# Nanobody mutations against a glycosyltransferase family 2 protein

The target was a glycosyltransferase family 2 protein from Hyphomicrobiales.

Target sequence: MADRAAMGTWMQKTGMQRKTASDRGERISVVIPAFNAEKYLAEAIGSVRRQSFPAAEIVVVDDGSTDRTAEIAKRFSGVTYVRQANAGVAAALNHGVRVARGDLIAFLSADDIWCDDKLALQRAALEGAASRLVFGHMLHFLSPELAPEEARGLVCPPDPMPAFSAGTMLTRLDTFRGIGELNETFAVGEFMDWYGRARDAGAEIVMLDAVVSRRRVHLGNQSTKALRQKSYAPVLKALIDRRRAAKTT

Starting nanobody, numbered sequentially rather than by an antibody scheme: EVQLVESGGGVVQPGGSLRLSCAASGFTFSYYNMEWVRQAPGKGPEWVSSINAYGGTTLYADSVKGRFTISRDNSKNTLYLQMNSLRPEDTALYYCARGLPGGDEPSPGFGDYSSQGTLVTVSS

Here is the predicted structure of the unmutated complex.
Amino acid sequence: MADRAAMGTWMQKTGMQRKTASDRGERISVVIPAFNAEKYLAEAIGSVRRQSFPAAEIVVVDDGSTDRTAEIAKRFSGVTYVRQANAGVAAALNHGVRVARGDLIAFLSADDIWCDDKLALQRAALEGAASRLVFGHMLHFLSPELAPEEARGLVCPPDPMPAFSAGTMLTRLDTFRGIGELNETFAVGEFMDWYGRARDAGAEIVMLDAVVSRRRVHLGNQSTKALRQKSYAPVLKALIDRRRAAKTT
Amino acid sequence: EVQLVESGGGVVQPGGSLRLSCAASGFTFSYYNMEWVRQAPGKGPEWVSSINAYGGTTLYADSVKGRFTISRDNSKNTLYLQMNSLRPEDTALYYCARGLPGGDEPSPGFGDYSSQGTLVTVSS
Repeated sequence: MADRAAMGTWMQKTGMQRKTASDRGERISVVIPAFNAEKYLAEAIGSVRRQSFPAAEIVVVDDGSTDRTAEIAKRFSGVTYVRQANAGVAAALNHGVRVARGDLIAFLSADDIWCDDKLALQRAALEGAASRLVFGHMLHFLSPELAPEEARGLVCPPDPMPAFSAGTMLTRLDTFRGIGELNETFAVGEFMDWYGRARDAGAEIVMLDAVVSRRRVHLGNQSTKALRQKSYAPVLKALIDRRRAAKTT
Repeated sequence: EVQLVESGGGVVQPGGSLRLSCAASGFTFSYYNMEWVRQAPGKGPEWVSSINAYGGTTLYADSVKGRFTISRDNSKNTLYLQMNSLRPEDTALYYCARGLPGGDEPSPGFGDYSSQGTLVTVSS
């Protein structure tokens, strides 16, 4: 701490600029998977552009949208737009990770909003550590265009809560790639499977108390309903099988 | 200190019902996904059900779907398991486990704490 502060002062006084491994290690790639996201994508991108610690790149992965998603994404200067045939959120996230050129990786759902200090807080908590995953708290909000009768039918928890999700995570890109891709065959729970593999590999988990993400509650968000109707059995089986294999070594 | 205390077990005939409770203390209950796990005599632990932190999403093992219902009351720091149409193979020691914090998705198999459990015996 003191050595770094003294070095910074010295560099300022002499007029020299030095690029360090720490400076190069701070470029953040943000991946936004999008499918028929015309309603909220601009606001999602805007929340990344408002970050107090700037993203080095924003990659929008269009998962085969048929609405104005492509048009909206391409209006933003500095956004890398890529398109794929519809293959689901895991495939879109994996595609974005393959395209990403930063040192750190973060993800944002096209219907959510980041808090202004998310990247700054999480980058600081990462401290350049290998194999560290930094998460934070999430706050739900009702999307403002909802009619009162529509809003009454939706679950919107009033309090912030810690969240283990792709959208609340910041980690090193090489850490993410080292753990491996999301399993694209899972209809639900792809991040839970990935997180389980990360924990099994010994990743250090940090959960910030700060709210870093705001989750939009709206009619188009079917994840809660779909989860009630889908089975996590394949994801759980994969977890159990890995743990049994580790025991037999 | 994290504490989970199960209750509601007992002896019941096949086809009967029981309701298990798990009282939680020592942590912010509403932050965590919660699970029920069971262990039959001579077998390893088997995941039964999970519920996310705010109760919006539930998951069930195939062996209990349609017969068991997980629920929680965050104002009382209590997790529940309603067990209907009980079978002899449901005989086990049942424990609740604290899962991962937060999120919309439950986290089955990630329980980081369990306690002594409550015994359920299904027999004639």

All structures and binding effects described here were computed, and none was measured in an experiment.

## Trial 1: histidine in place of Gly109

Gly109, in the binder's CDR3 loop, made a backbone hydrogen bond to Arg243 on a target helix. Were the binder to take on histidine here, the predicted result would be a loss of binding. The variant had no reliable pose, so its contacts were unknown. Reaching the arginine may require a backbone shape that suits glycine. The starting design remained the running best.

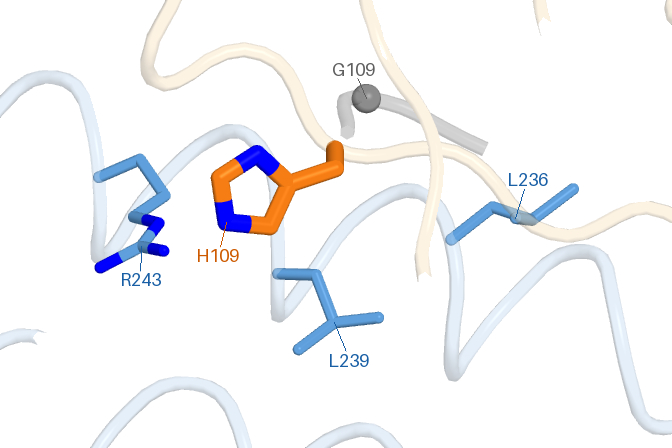
Histidine (orange) in place of Gly109 (gray), with target Leu236, Leu239 and Arg243 in blue. Throughout, dashed lines are the polar contacts of just the one model drawn; a bond that most other predictions lack is treated as absent in the text.

## Trial 2: isoleucine in place of Gly102

Gly102, also in CDR3, was hydrogen-bonded to target Pro162, backbone to backbone. For the isoleucine variant, predicted affinity declined sharply, and glycine was kept. No bound arrangement emerged with confidence. One possibility is that a side chain branching so close to the backbone fitted poorly against this target loop.

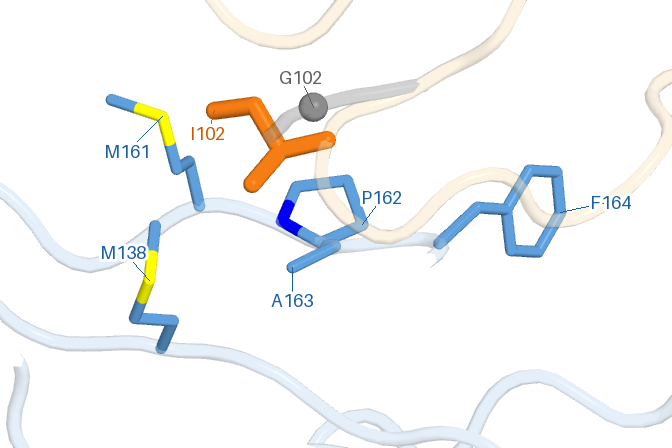
Isoleucine in place of Gly102, laid onto the earlier design's pose beside target Met161, Pro162 and Phe164.

## Trial 3: valine in place of Leu100

Leu100 in CDR3 rested against the target's Phe164 and Tyr195. Valine on the binder brought computed binding down relative to the running best, so leucine stayed. The variant's placement was uncertain, but valine is a carbon shorter and may have fallen short of those aromatic rings.

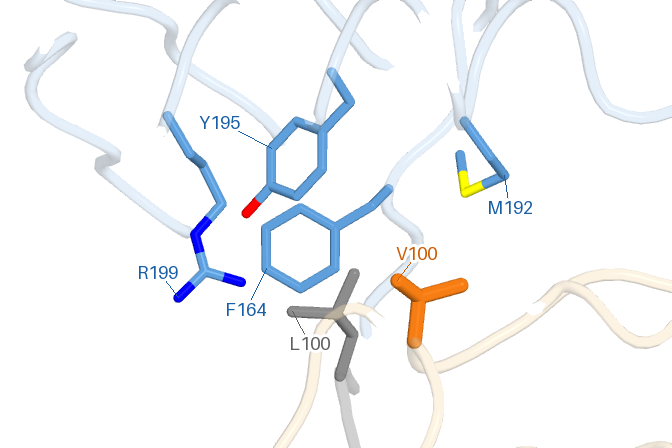
Valine in place of Leu100, with target Phe164, Met192, Tyr195 and Arg199.

## Trial 4: arginine in place of Glu105

Glu105 in CDR3 only grazed target Gly189, Met192, Leu227 and Tyr232. Arginine was tried, and binding dropped steeply, per the model. No dependable pose was found, and the glutamate's faint contacts did not explain so large a loss. The reversed charge or extra length may have been responsible. Glutamate was retained.

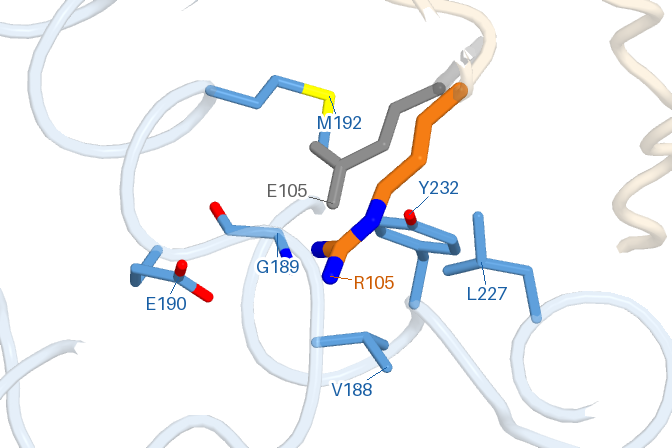
Arginine in place of Glu105, overlaid on the earlier pose near target Gly189, Met192, Leu227 and Tyr232.

## Trial 5: isoleucine in place of Thr57

Thr57, in the binder's CDR2, lightly brushed target Thr224 and Leu227. With isoleucine, the binder was predicted to bind much more tightly, and this variant became the running best.

Ile57 made no consistent contact with the target, which left the gain unexplained. Isoleucine keeps threonine's branching but lacks its hydroxyl, so it may have preserved the local backbone shape while offering a more hydrophobic surface.

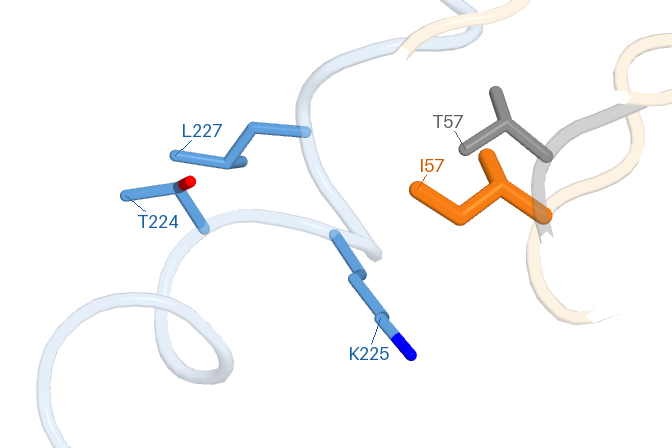
Isoleucine in place of Thr57, with target Thr224, Lys225 and Leu227.

## Trial 6: phenylalanine in place of Gly102

In the running best, Gly102 still made its backbone hydrogen bond to target Pro162. Taking on phenylalanine gave the binder a predicted improvement in binding, and the mutation was carried forward with Ile57.

Phe102 traded that bond for packing against target Phe164, Met192 and Tyr195. Binder Pro101 gained a backbone-to-backbone hydrogen bond with target Phe164, and binder Ile57 now met target Leu227. Meanwhile, binder Tyr54 lost a hydrogen bond to target His140, and binder Leu59 lost touch with target Gln229. Since isoleucine had fared badly here, hydrophobicity alone seemed insufficient. A flat ring, set one carbon out from the backbone, probably reached this patch in a way the branched chain could not.

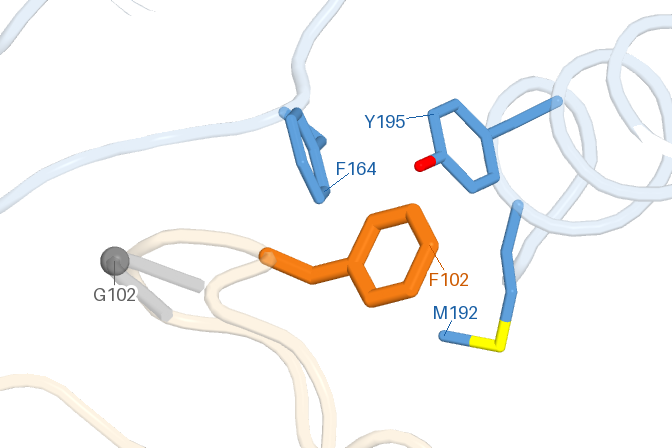
Phenylalanine in place of Gly102, with the old binder laid onto the new pose by target Phe164, Met192 and Tyr195.

## Trial 7: methionine in place of Gly103

Gly103 in CDR3 made only glancing contact with target Met138 and the loop from Met161 to Phe164. For the methionine variant, modelled affinity fell a long way, and the mutation was dropped.

Met103 lay against target Met138, Ser165 and Arg215, while binder Leu59 picked up target Gln229 and binder Glu105 picked up target Tyr232. However, binder Asp104 lost its hydrogen bond to target His140, and binder Ile57 left target Leu227. Making room for the side chain probably disturbed the neighbouring aspartate, costing more than the new packing returned.

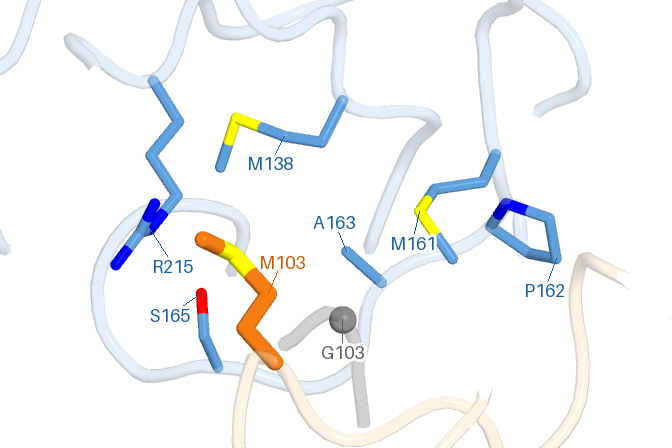
Methionine in place of Gly103, with target Met138, Ser165 and Arg215.

## Trial 8: tyrosine in place of Phe102

The binder's Phe102 sat against target Phe164, Met192 and Tyr195. Tyrosine on the binder put predicted binding far below that of the running best, so phenylalanine stayed. The variant could not be placed with confidence. Tyrosine adds only a hydroxyl, which may have lacked either space or a hydrogen-bonding partner in this hydrophobic patch.

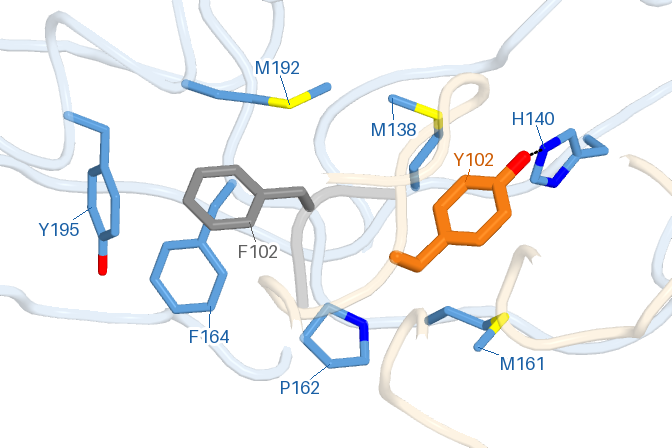
Tyrosine in place of Phe102, with target residues including Phe164, Met192 and Tyr195.

## Trial 9: methionine in place of Tyr54

Tyr54 in CDR2 covered the target loop residues Val155, Pro157 and Met161. Methionine was tried, and binding dropped heavily, per the model. There was no trustworthy pose to inspect, but a flexible chain may have been a poor substitute for a broad, rigid ring on this nonpolar surface. Tyrosine was kept.

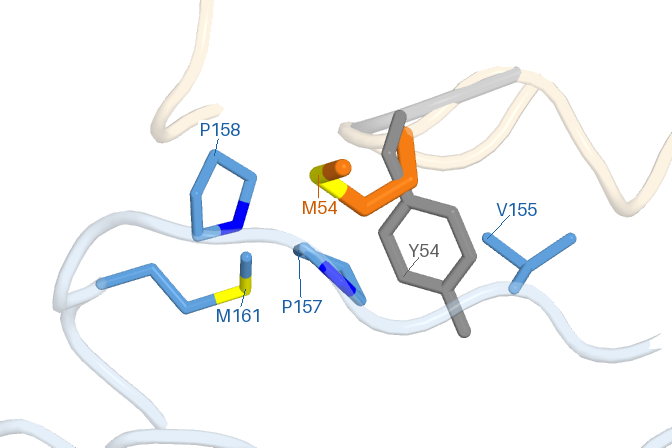
Methionine in place of Tyr54, superimposed on the earlier pose near target Val155, Pro157 and Met161.

## Trial 10: serine in place of Phe110

Phe110 in CDR3 pressed against target Met192, Gly196, Arg199 and Leu239. With serine, the binder was predicted to bind far less tightly, and the running best stood. The complex was too uncertain to interpret. A helical glycine such as Gly196 leaves room for a large ring, and a small, polar serine presumably left that space unfilled.

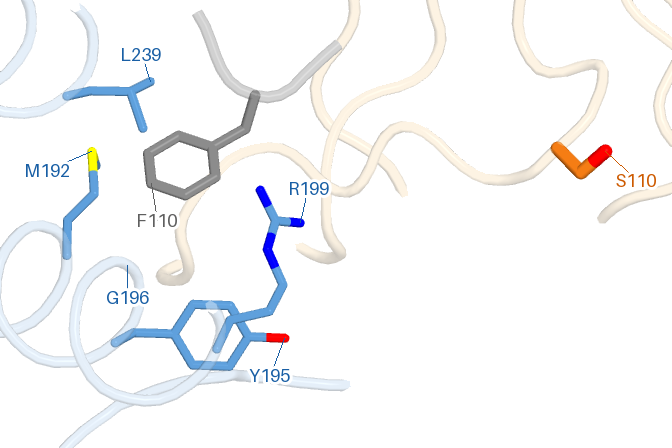
Serine in place of Phe110, laid onto the earlier pose with target Met192, Gly196, Arg199 and Leu239.

## Trial 11: proline in place of Gly103

The binder's Gly103 skimmed target Met138 and the stretch from Met161 to Phe164. Were the binder to take on proline, the expected result would be a loss of binding, though a smaller one than with methionine. Glycine stayed.

Pro103 contacted target Met138, Ala163, Phe164 and Ser165, and binder Glu105 gained packing with target Tyr232. As with methionine, binder Asp104 lost its bond to target His140 and binder Ile57 parted from target Leu227. The same losses from such different side chains suggested that glycine's small size or flexibility let the loop seat properly.

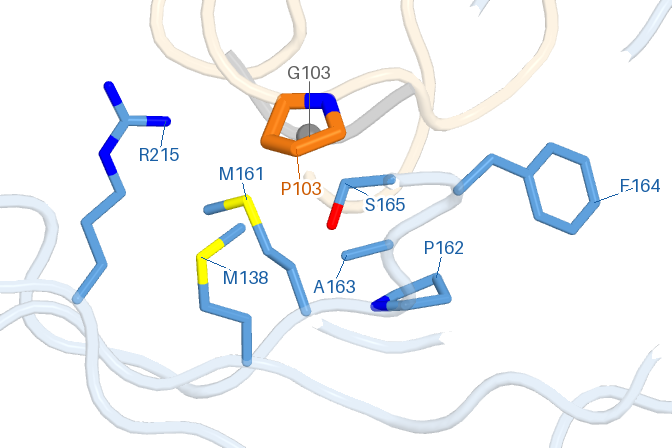
Proline in place of Gly103, with target Met138, Ala163, Phe164 and Ser165.

## Trial 12: tyrosine in place of Gly111

Gly111, late in CDR3, had no stable contact with the target. For the tyrosine variant, predicted affinity improved, and Tyr111 joined Ile57 and Phe102 in the running best.

Tyr111 made no lasting target contact either, but binder Ser107 now touched target Met192. The benefit was probably indirect, perhaps because replacing a flexible glycine steadied the loop in its bound shape.

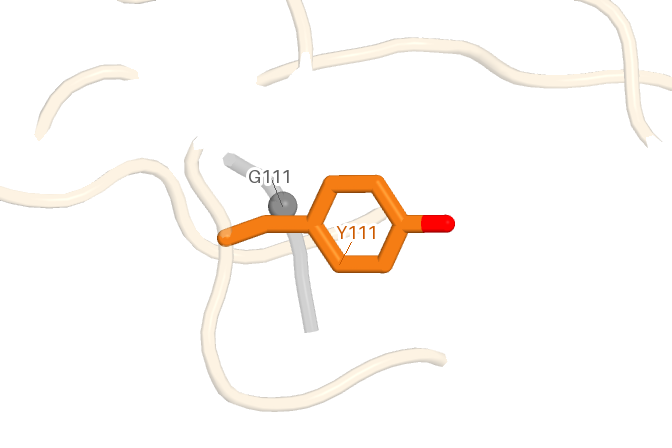
Tyrosine in place of Gly111, with no target residue near enough to be drawn.

## Trial 13: leucine in place of Glu105

In the running best, Glu105 now lay against target Tyr232 and hydrogen-bonded to it. Leucine on the binder sent computed binding down sharply, and glutamate was kept. No convincing pose resulted. Leucine's side chain cannot form a hydrogen bond, and the earlier loss with arginine, when the contacts were faint, suggested that the negative charge itself also mattered.

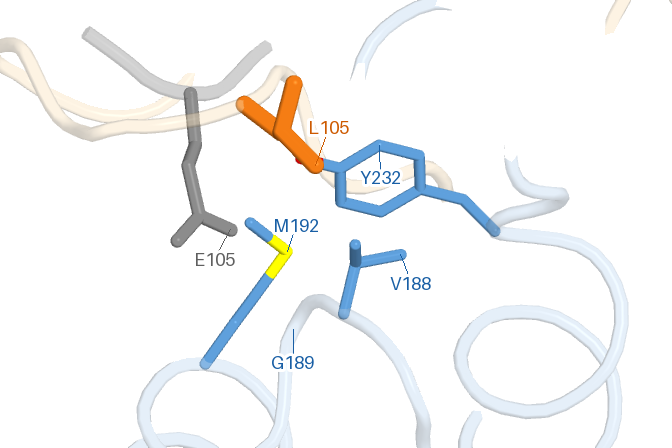
Leucine in place of Glu105, overlaid on the earlier pose near target Gly189, Met192 and Tyr232.

## Trial 14: isoleucine in place of Pro108

Pro108 in CDR3 leaned on target Tyr232. Isoleucine was tried, and binding dropped, per the model, so proline stayed.

Ile108 instead touched target Met192, Leu236 and Leu239, while binder Tyr54 lost contact with target Met161 and binder Ser107 with target Met192. Proline's constrained backbone may have held the loop in a shape that supported the wider interface.

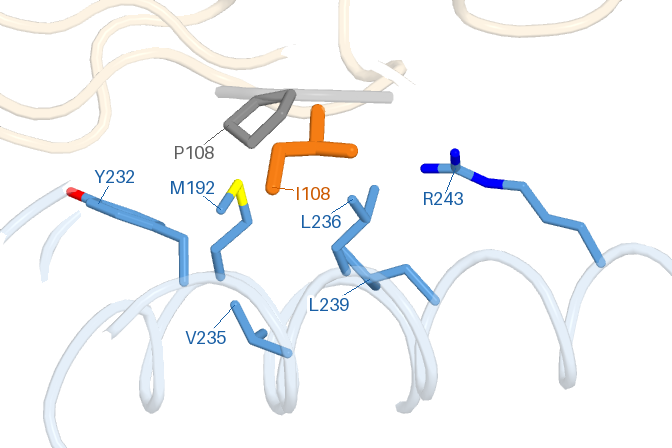
Isoleucine in place of Pro108, with target Met192, Tyr232, Leu236 and Leu239.

## Trial 15: phenylalanine in place of Tyr31

Tyr31, in the binder's CDR1, rested on target Met161 and Pro162. With phenylalanine, the binder was predicted to bind about as tightly, and the running best kept its tyrosine. Phe31 preserved those contacts and added target His137, suggesting that the hydroxyl contributed little.

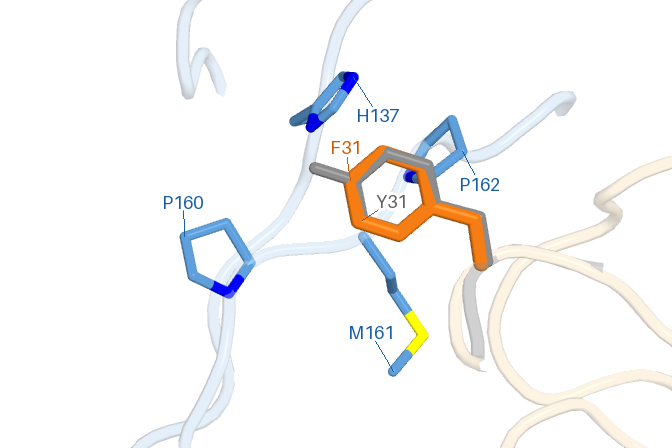
Phenylalanine in place of Tyr31, with target His137, Met161 and Pro162.

## Trial 16: serine in place of Tyr31

This mutation removed the binder ring that lay on target Met161 and Pro162. Were the binder to take on serine, the predicted result would be weaker binding, so it was not adopted.

Ser31 hydrogen-bonded to the backbone of target Pro160 and still touched Met161. Binder Tyr32 took up the contact with target Pro162, while binder Ser107 lost target Met192. Taken with the phenylalanine result, this implied that a ring was worth more here than the new hydrogen bond.

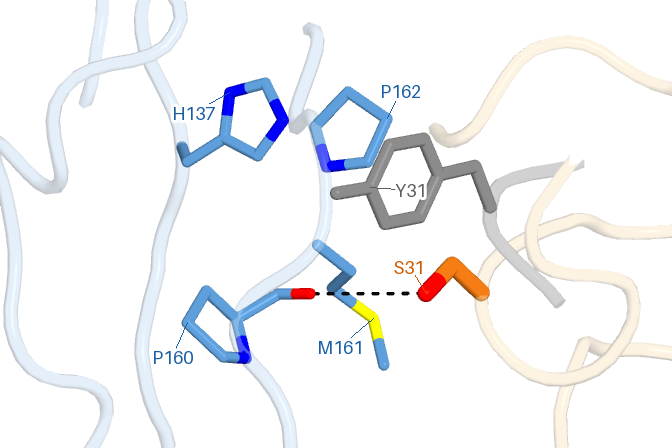
Serine in place of Tyr31, with target Pro160, Met161 and Pro162.

## Isoleucine in place of Thr57, phenylalanine in place of Gly102 and tyrosine in place of Gly111

The best design overall carried these three mutations. It was predicted to bind far better than the starting nanobody, and its interface was modelled with confidence.

Final sequence: EVQLVESGGGVVQPGGSLRLSCAASGFTFSYYNMEWVRQAPGKGPEWVSSINAYGGITLYADSVKGRFTISRDNSKNTLYLQMNSLRPEDTALYYCARGLPFGDEPSPGFYDYSSQGTLVTVSS

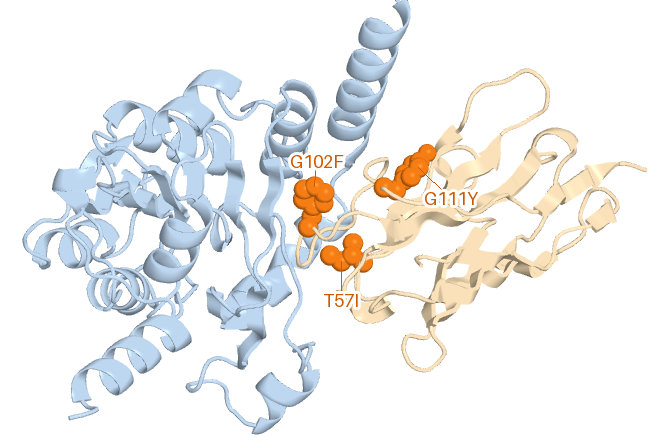
The whole final complex, with the target in pale blue, the binder in pale orange and the mutated side chains as orange spheres.

## What this target wants from a binder

The predictions favored a hydrophobic core built from CDR3. Binder Leu100 and Phe102 covered target Phe164 and Tyr195, Phe102 also reached target Met192, and binder Phe110 lay on target Met192, Gly196 and Leu239. Aromatic rings were preferred at binder positions 31 and 54, against the target loop around Met161. Binder Trp47 met target Leu236, binder Leu59 and Pro106 met target Tyr232, and binder Pro101 bonded to the backbone of target Phe164, though none of these was varied.

Polar contacts linked binder Asp104 to target His140 and, by a salt bridge, Arg215. Others joined binder Glu105 to target Tyr232 and the backbone of binder Gly109 to target Arg243. The predictions also favored keeping the binder's Gly103, Pro108 and Gly109, probably for loop shape, and adding Ile57 and Tyr111, although neither held a steady target contact in the final complex.

On the binder, the predictions argued against a shorter side chain at 100, early branching or a ring hydroxyl at 102, losing the acid at 105, and losing the rings at 31, 54 or 110. Extra packing at 103 or 108 came with lost contacts elsewhere and weaker predicted binding.